# A nanobody against Roseobacter acylphosphatase, side chain by side chain

Our target is the acylphosphatase of Roseobacter sp.: MTASITLTGVLGPAPMLPWIEGHAAKLGIRMRVISASQTCIRFEATGAEEMLQALTLGCSLGPHGVWVETADLTTL

Our starting binder is a nanobody: QVQLQESGGGLVQAGGSLRLSCAASGNTDGIAKTGWYRQAPGKEREFVAGIKGDDPVYADSVKGRFTISRDNAKNTVYLQMNSLKPEDTAVYYCAALDLVLAKRYWGQGTQVTVSS

Computed backbone of the complex, before any changes:
Amino acid sequence: MTASITLTGVLGPAPMLPWIEGHAAKLGIRMRVISASQTCIRFEATGAEEMLQALTLGCSLGPHGVWVETADLTTL
Amino acid sequence: QVQLQESGGGLVQAGGSLRLSCAASGNTDGIAKTGWYRQAPGKEREFVAGIKGDDPVYADSVKGRFTISRDNAKNTVYLQMNSLKPEDTAVYYCAALDLVLAKRYWGQGTQVTVSS
């Protein structure tokens, strides 16, 4: 299953992207960053549906110093 | 279910201070983070400050003036607002994210008015 995941908030792509990549790898998810800014990160992810949902929920919490306002998963 | 109740709003002169409280009741075990948002008339609701664990995060417009803190014994999150400006005038809402239920809860809001 492939989905588009969009995160908004007070983000920092430098700490946020490695954090997302590390958690995706642990969940067996392959991902590709589409765009990233201080307020919005969008990426495509391929994996099991339950793992994609777990990744999206995990991103809602995020690493230290990051505040995720919205985390939306849209199937492709 | 979780209920959030804001208090501590009011009218204050520019340069003054207010302390907002967000008291949570109900089944609060799943709450992972709590934040403050504000909405001025004719504007979109915007993030002000949030706390998850011991990790506070602030919007740039309030850094150095506002402080968020948490009292777990009272299930209450506070927003200490110092050096208030007329631009801070808004209805302030607290919101909490429950990760167990994957639900966000909102309070009813408290008015903050900063006069010149």

The site runs from a target helix carrying L57, S60 and L61, through a loop from G62 to V66, into a strand carrying W67, V68 and E69. V10 contributes from another strand. Residues are numbered sequentially along each chain, rather than by an antibody scheme.

The binder reaches this site with K33 from CDR1, with K52, D55 and V57 from CDR2, and with L99 and R104 from CDR3. Its framework adds Y37 and F47. Every structure and outcome here is a model prediction, so experiments might tell a different story. Each step modifies the running best and is judged against it.

## CDR1, CDR2 and the target's backbone

We begin with K33→Y. Binding of the target after this substitution is predicted to deteriorate sharply. The binder's lysine hydrogen-bonds to the backbone of target S60 and V68 while lying against W67. With tyrosine there is no reliable model of the complex, so we have no new contacts to inspect. Presumably a rigid ring cannot follow the path of a slender chain tipped with a hydrogen-bond donor.

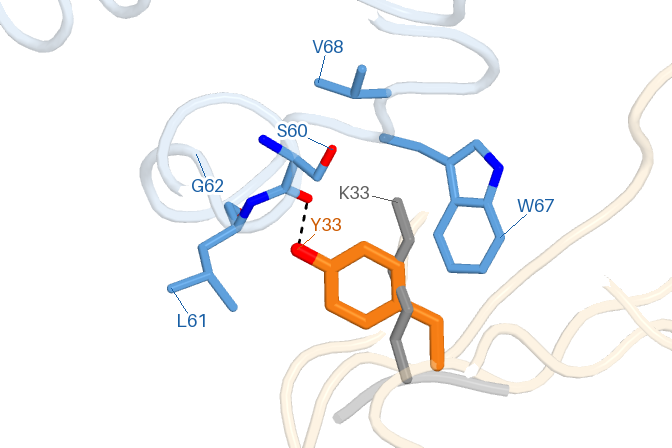
K33→Y beside target S60, L61, G62, W67 and V68, with the old side chain in gray, the new one in orange and the target's residues in blue. In every panel, a dashed line is a polar contact in that particular model; the discussion ignores those that don't recur across predictions.

Next comes D55→G. Basically, this pushes predicted binding nowhere. The aspartate rests against target H64 and hydrogen-bonds to the backbone of G65, whereas glycine makes no lasting contact. But the neighboring binder residue D54 now touches H64 and bonds to its backbone, and binder K52 settles against W67, which may make up the loss. We keep the aspartate.

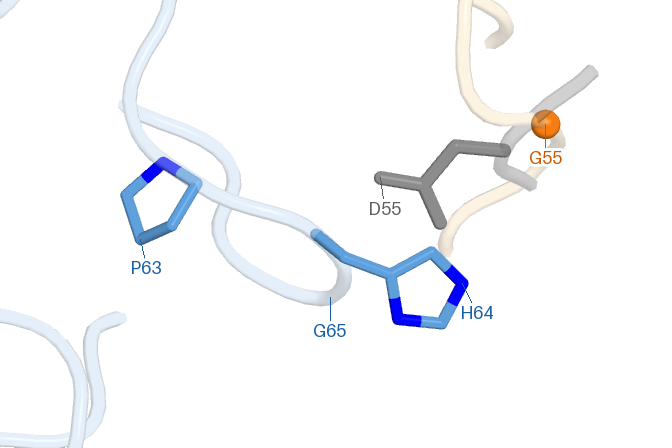
D55→G near target P63, H64 and G65.

Now we pair G35→F with K52→N. For this variant, the interface is expected to bind far worse. Binder G35 only grazes target W67, while K52 hydrogen-bonds to the backbone of L61, G62, P63 and V66. The variant has no dependable bound arrangement. Asparagine may be too short, or phenylalanine too bulky, and this step cannot separate the two.

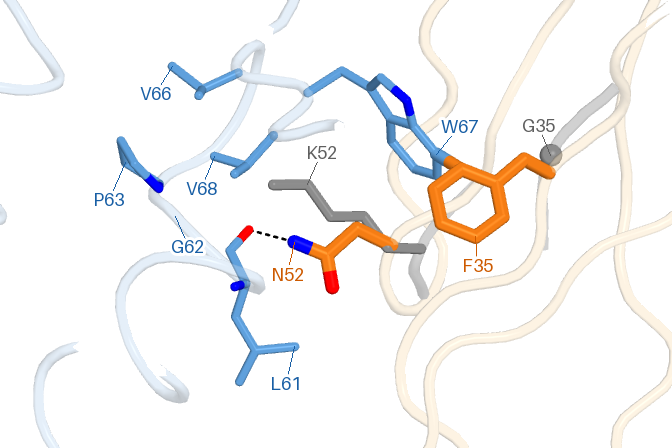
K52→N and G35→F with target L61, G62, P63, V66, W67 and V68.

Take K52→P on its own. Modelled binding deteriorates severely, and again no convincing complex emerges. Think about what the lysine offers: a positive amino group that can donate hydrogen bonds to backbone carbonyls where the target's helix gives way to a loop. Proline has no such donor, and it may also distort CDR2.

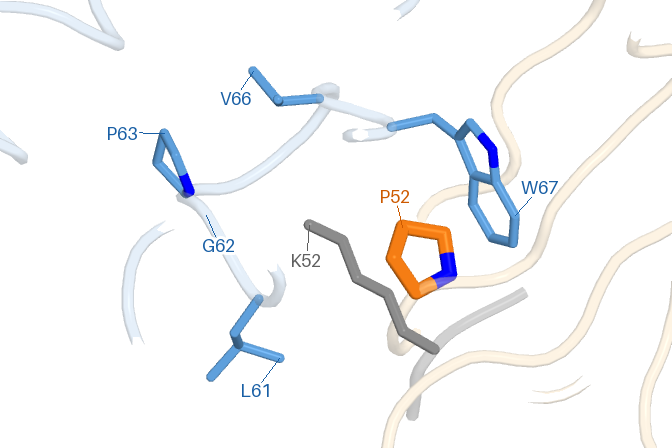
K52→P with target L61, G62, P63, V66 and W67.

## The target's strand and the loop leading into it

This step combines G35→F with R104→P. Basically, the pair pushes predicted binding a long way down. Binder R104 had a hydrogen bond to the backbone of target E69, which proline cannot supply, and the new complex is too uncertain to read. Both variants with F35 have now fared badly, which hints at crowding near target W67, although neither isolates that substitution.

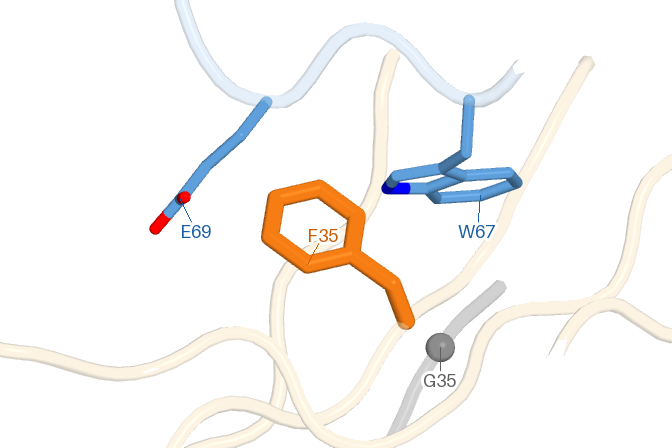
G35→F near target W67 and E69.

What about G35→D together with L97→R? For this variant, the computed interface binds about the same. Binder D35 touches and hydrogen-bonds to target W67, but brings a negative charge close to E69. Binder R97, replacing a leucine that just brushed S60, forms a salt bridge with E69 and bonds to the backbone of V68 and E69.

Meanwhile, binder Y37 loses its hydrogen bond to W67, R104 loses its bond to E69, and L99 trades target L57 for S60. Gains and losses plausibly cancel, and the starting design remains the running best.

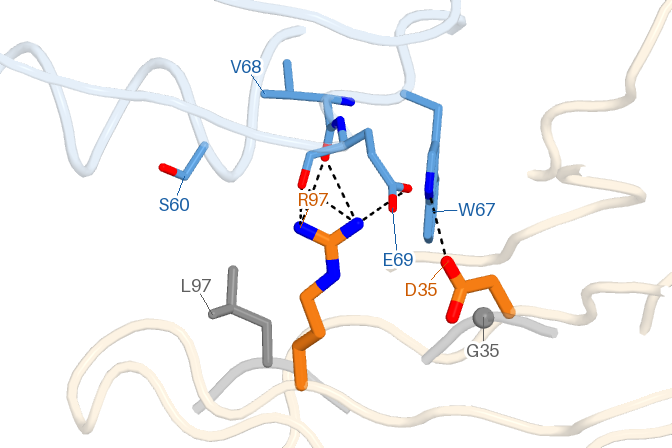
L97→R and G35→D with target S60, W67, V68 and E69.

We turn to K52→L. Binding after this substitution is predicted to deteriorate. Leucine preserves the lysine's contact with target L61 but none of its hydrogen bonds to the backbone, and binder L99 slips away from target L57. The inference is that a hydrophobic side chain does only part of the job here.

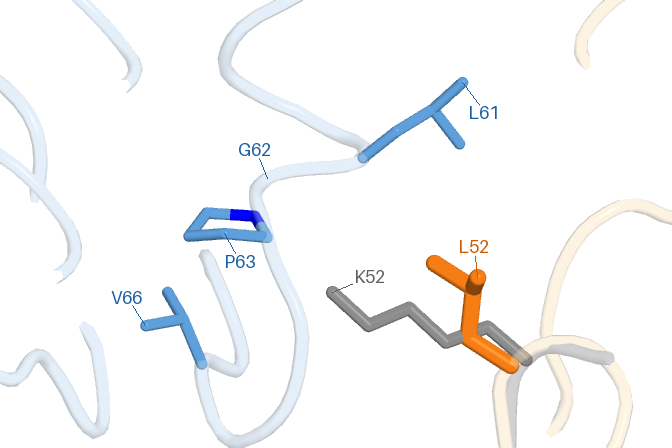
K52→L with target L61, G62, P63 and V66.

Now to CDR3, with L101→Y and R104→P. Basically, these push predicted binding upward, and we carry both into a new running best. Binder position 101 has no steady contact with the target before or after. Position 104 gives up its hydrogen bond to target E69, while binder F47 gains a contact with that residue.

These contacts hardly explain the gain, and we cannot credit either substitution alone. We do learn that P104 can be tolerated, which adds to our suspicion of F35 in the earlier pair.

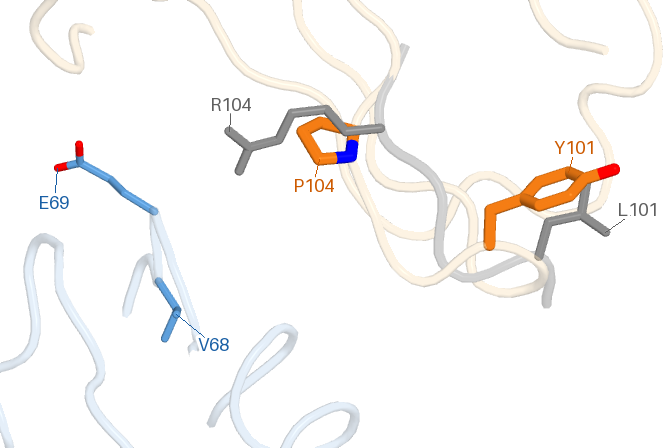
R104→P and L101→Y near target V68 and E69.

On that new background, we try T34→D with D55→T. For this variant, the interface is expected to bind worse. Binder position 34 skims target W67 either way. In the running best, D55 hydrogen-bonds to both H64 and the backbone of G65, whereas threonine merely leans on H64.

Binder Y37 gains a hydrogen bond to E69, but F47 loses E69 and binder V57 loses V10. Since glycine at 55 was tolerated, the missing aspartate bonds may not be the whole explanation, and the new charge at 34 could matter too.

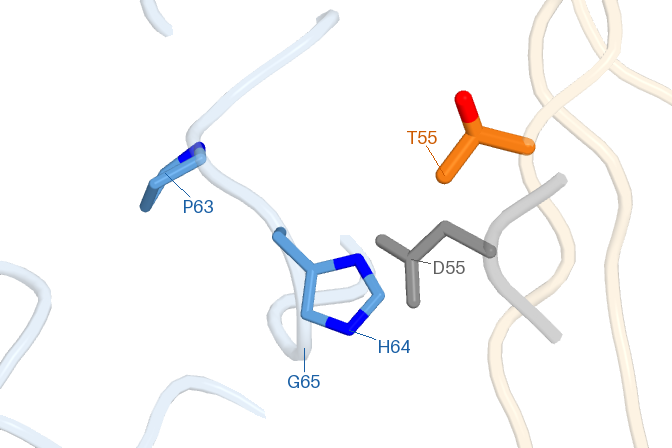
D55→T near target P63, H64 and G65.

## CDR3 and the contacts along the helix and loop

Next is P104→N. Modelled binding of the target improves, and N104 joins Y101 in the running best. Neither proline nor asparagine holds a contact with the target, so the interface gives us no direct reason. Perhaps asparagine lets CDR3 adopt a more comfortable backbone shape.

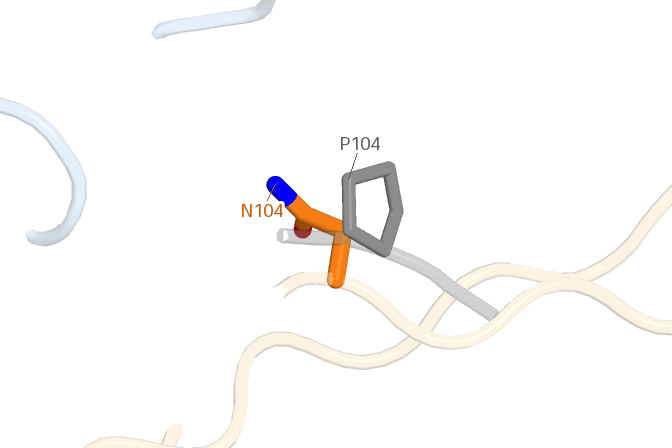
P104→N, with no target residue close enough to be drawn.

Then we have K33→P with D55→F. Basically, they push computed binding steeply downward. Proline at 33 still touches target L61 and W67, but the hydrogen bonds to the backbone of S60 and V68 disappear. Phenylalanine at 55 lies against H64 without the aspartate's hydrogen bonds.

Binder K52 also shifts, gaining W67 but losing its contact with L61 and its bond to G62, and L99 moves from target L57 to L61. The loss of polar anchoring is a likely cause, though we cannot divide the blame between the substitutions.

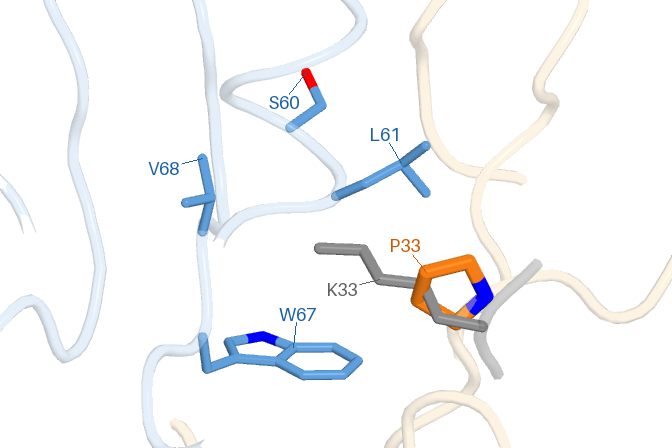
K33→P with target S60, L61, W67 and V68.

Consider D55→H with A102→L. For this variant, the predicted interface binds much worse. Histidine keeps a hydrogen bond and a contact with target H64, but drops the bond to G65. At binder position 102, leucine touches target L57, as alanine did.

Farther off, both binder lysines, K33 and K52, lose contact with target L61, and K52 loses its bond to G62 while gaining W67. One or both larger side chains may be nudging the binder out of register.

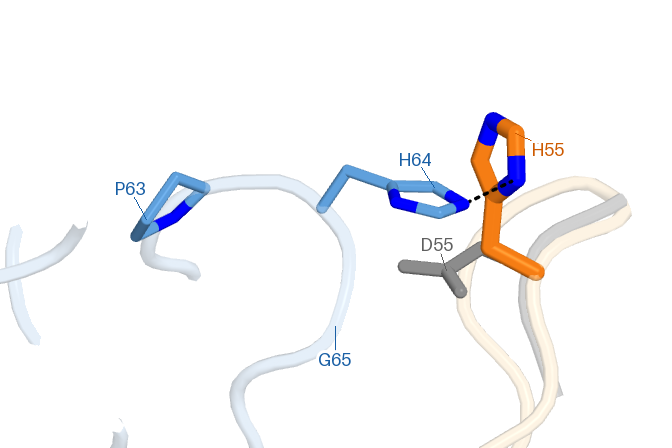
D55→H near target P63, H64 and G65.

Now we make L97→W and L99→F. Binding after these substitutions is predicted to improve, and both enter the running best. Binder L97 was resting on target S60, and tryptophan extends that contact to target L57. At 99, phenylalanine only brushes L57, where leucine sat against it. Binder A102 also lets go of L57, and K33 of L61.

A broad aromatic face seems well suited to covering this partly hydrophobic stretch of helix. The contacts point toward W97, but the two substitutions are only tested together.

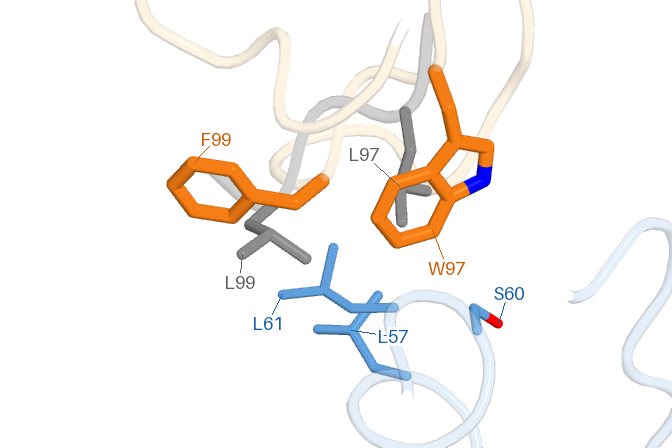
L97→W and L99→F with target L57, S60 and L61.

## Around W67 and the target's loop

This step pairs T34→M with P56→T. Basically, predicted binding goes nowhere. Methionine at binder position 34 has the same glancing contact with target W67 as threonine, and neither residue at 56 engages the target steadily. That fits two positions on the margins of the interface, and we keep neither substitution.

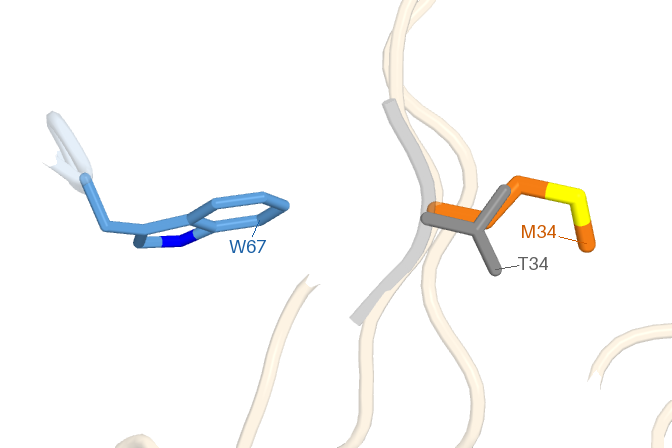
T34→M beside target W67.

Here is a conservative substitution, K52→R. For the arginine variant, the interface is expected to bind worse. Arginine keeps the charge, the contact with target L61 and the hydrogen bonds to the backbone of L61, G62 and P63. It loses the bond to V66, although binder V57 now touches that residue. Lysine's compact tip apparently fits this turn better than a broad, flat guanidinium group.

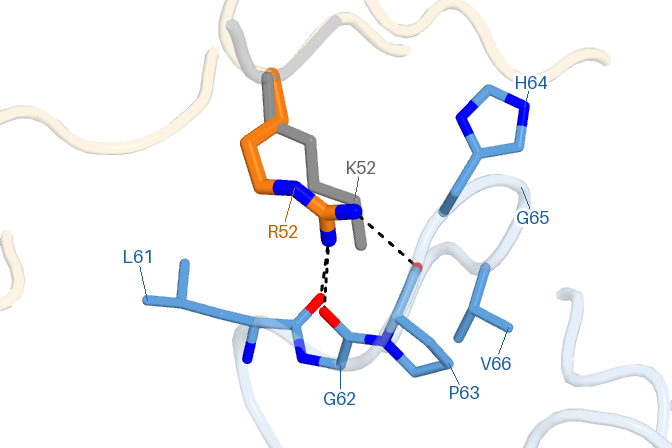
K52→R with target L61, G62, P63, H64, G65 and V66.

Next door, we try I51→W. Computed binding deteriorates greatly. Both side chains have only marginal contact with target W67, and binder K52 gains a contact there, so the contacts don't explain the drop. Tryptophan might disturb the nanobody's own packing beneath CDR2.

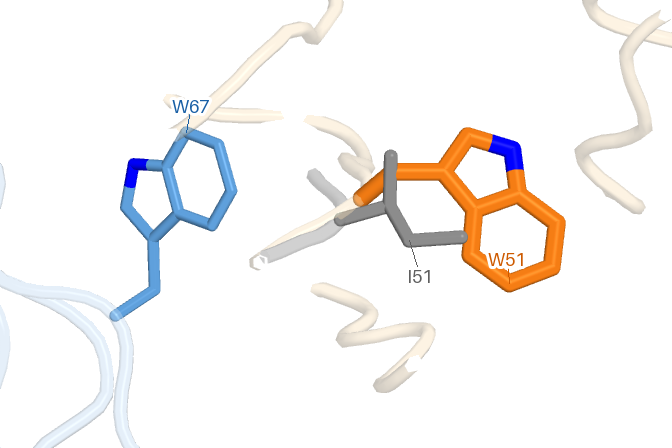
I51→W near target W67.

## What this target wants

The best design overall carries L97→W, L99→F, L101→Y and R104→N, the last reached by way of proline. It is predicted to bind far better than the starting design, with a confidently modelled interface.

Its sequence is: QVQLQESGGGLVQAGGSLRLSCAASGNTDGIAKTGWYRQAPGKEREFVAGIKGDDPVYADSVKGRFTISRDNAKNTVYLQMNSLKPEDTAVYYCAAWDFVYAKNYWGQGTQVTVSS

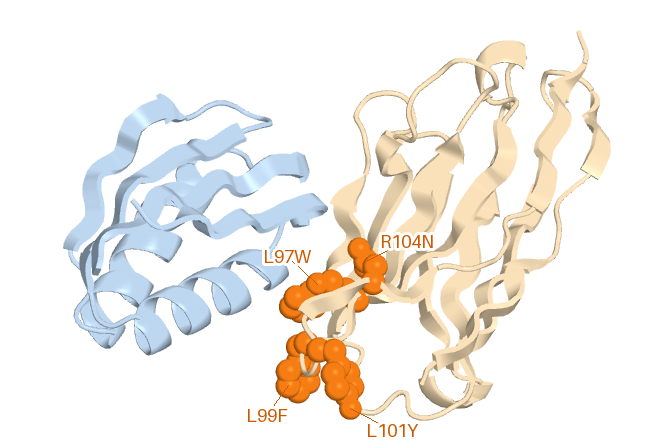
The whole final complex, with the target in pale blue, the binder in pale orange and the side chains that differ from the start as orange spheres.

The predictions favor lysines at binder positions 33 and 52, where long, slim side chains deliver hydrogen bonds to the target's backbone. K33 bridges S60 and V68, and K52 holds the turn from L61 to V66. Even arginine falls short at 52.

Around target V10, W67 and E69, the models retain the aromatic and hydrophobic surface of binder Y37, F47 and V57, with Y37 hydrogen-bonding to W67, though these positions were never varied. At 55, aspartate serves H64 and G65, and glycine does comparably, while threonine, phenylalanine and histidine appear only in pairs that fare worse.

In CDR3, the predictions favor a large aromatic residue at 97 against target L57 and S60, accompanied by F99, with Y101 and N104 making no steady target contact. They argue against tryptophan at 51, probably against bulk at 35, and against giving up either lysine's hold on the target's backbone.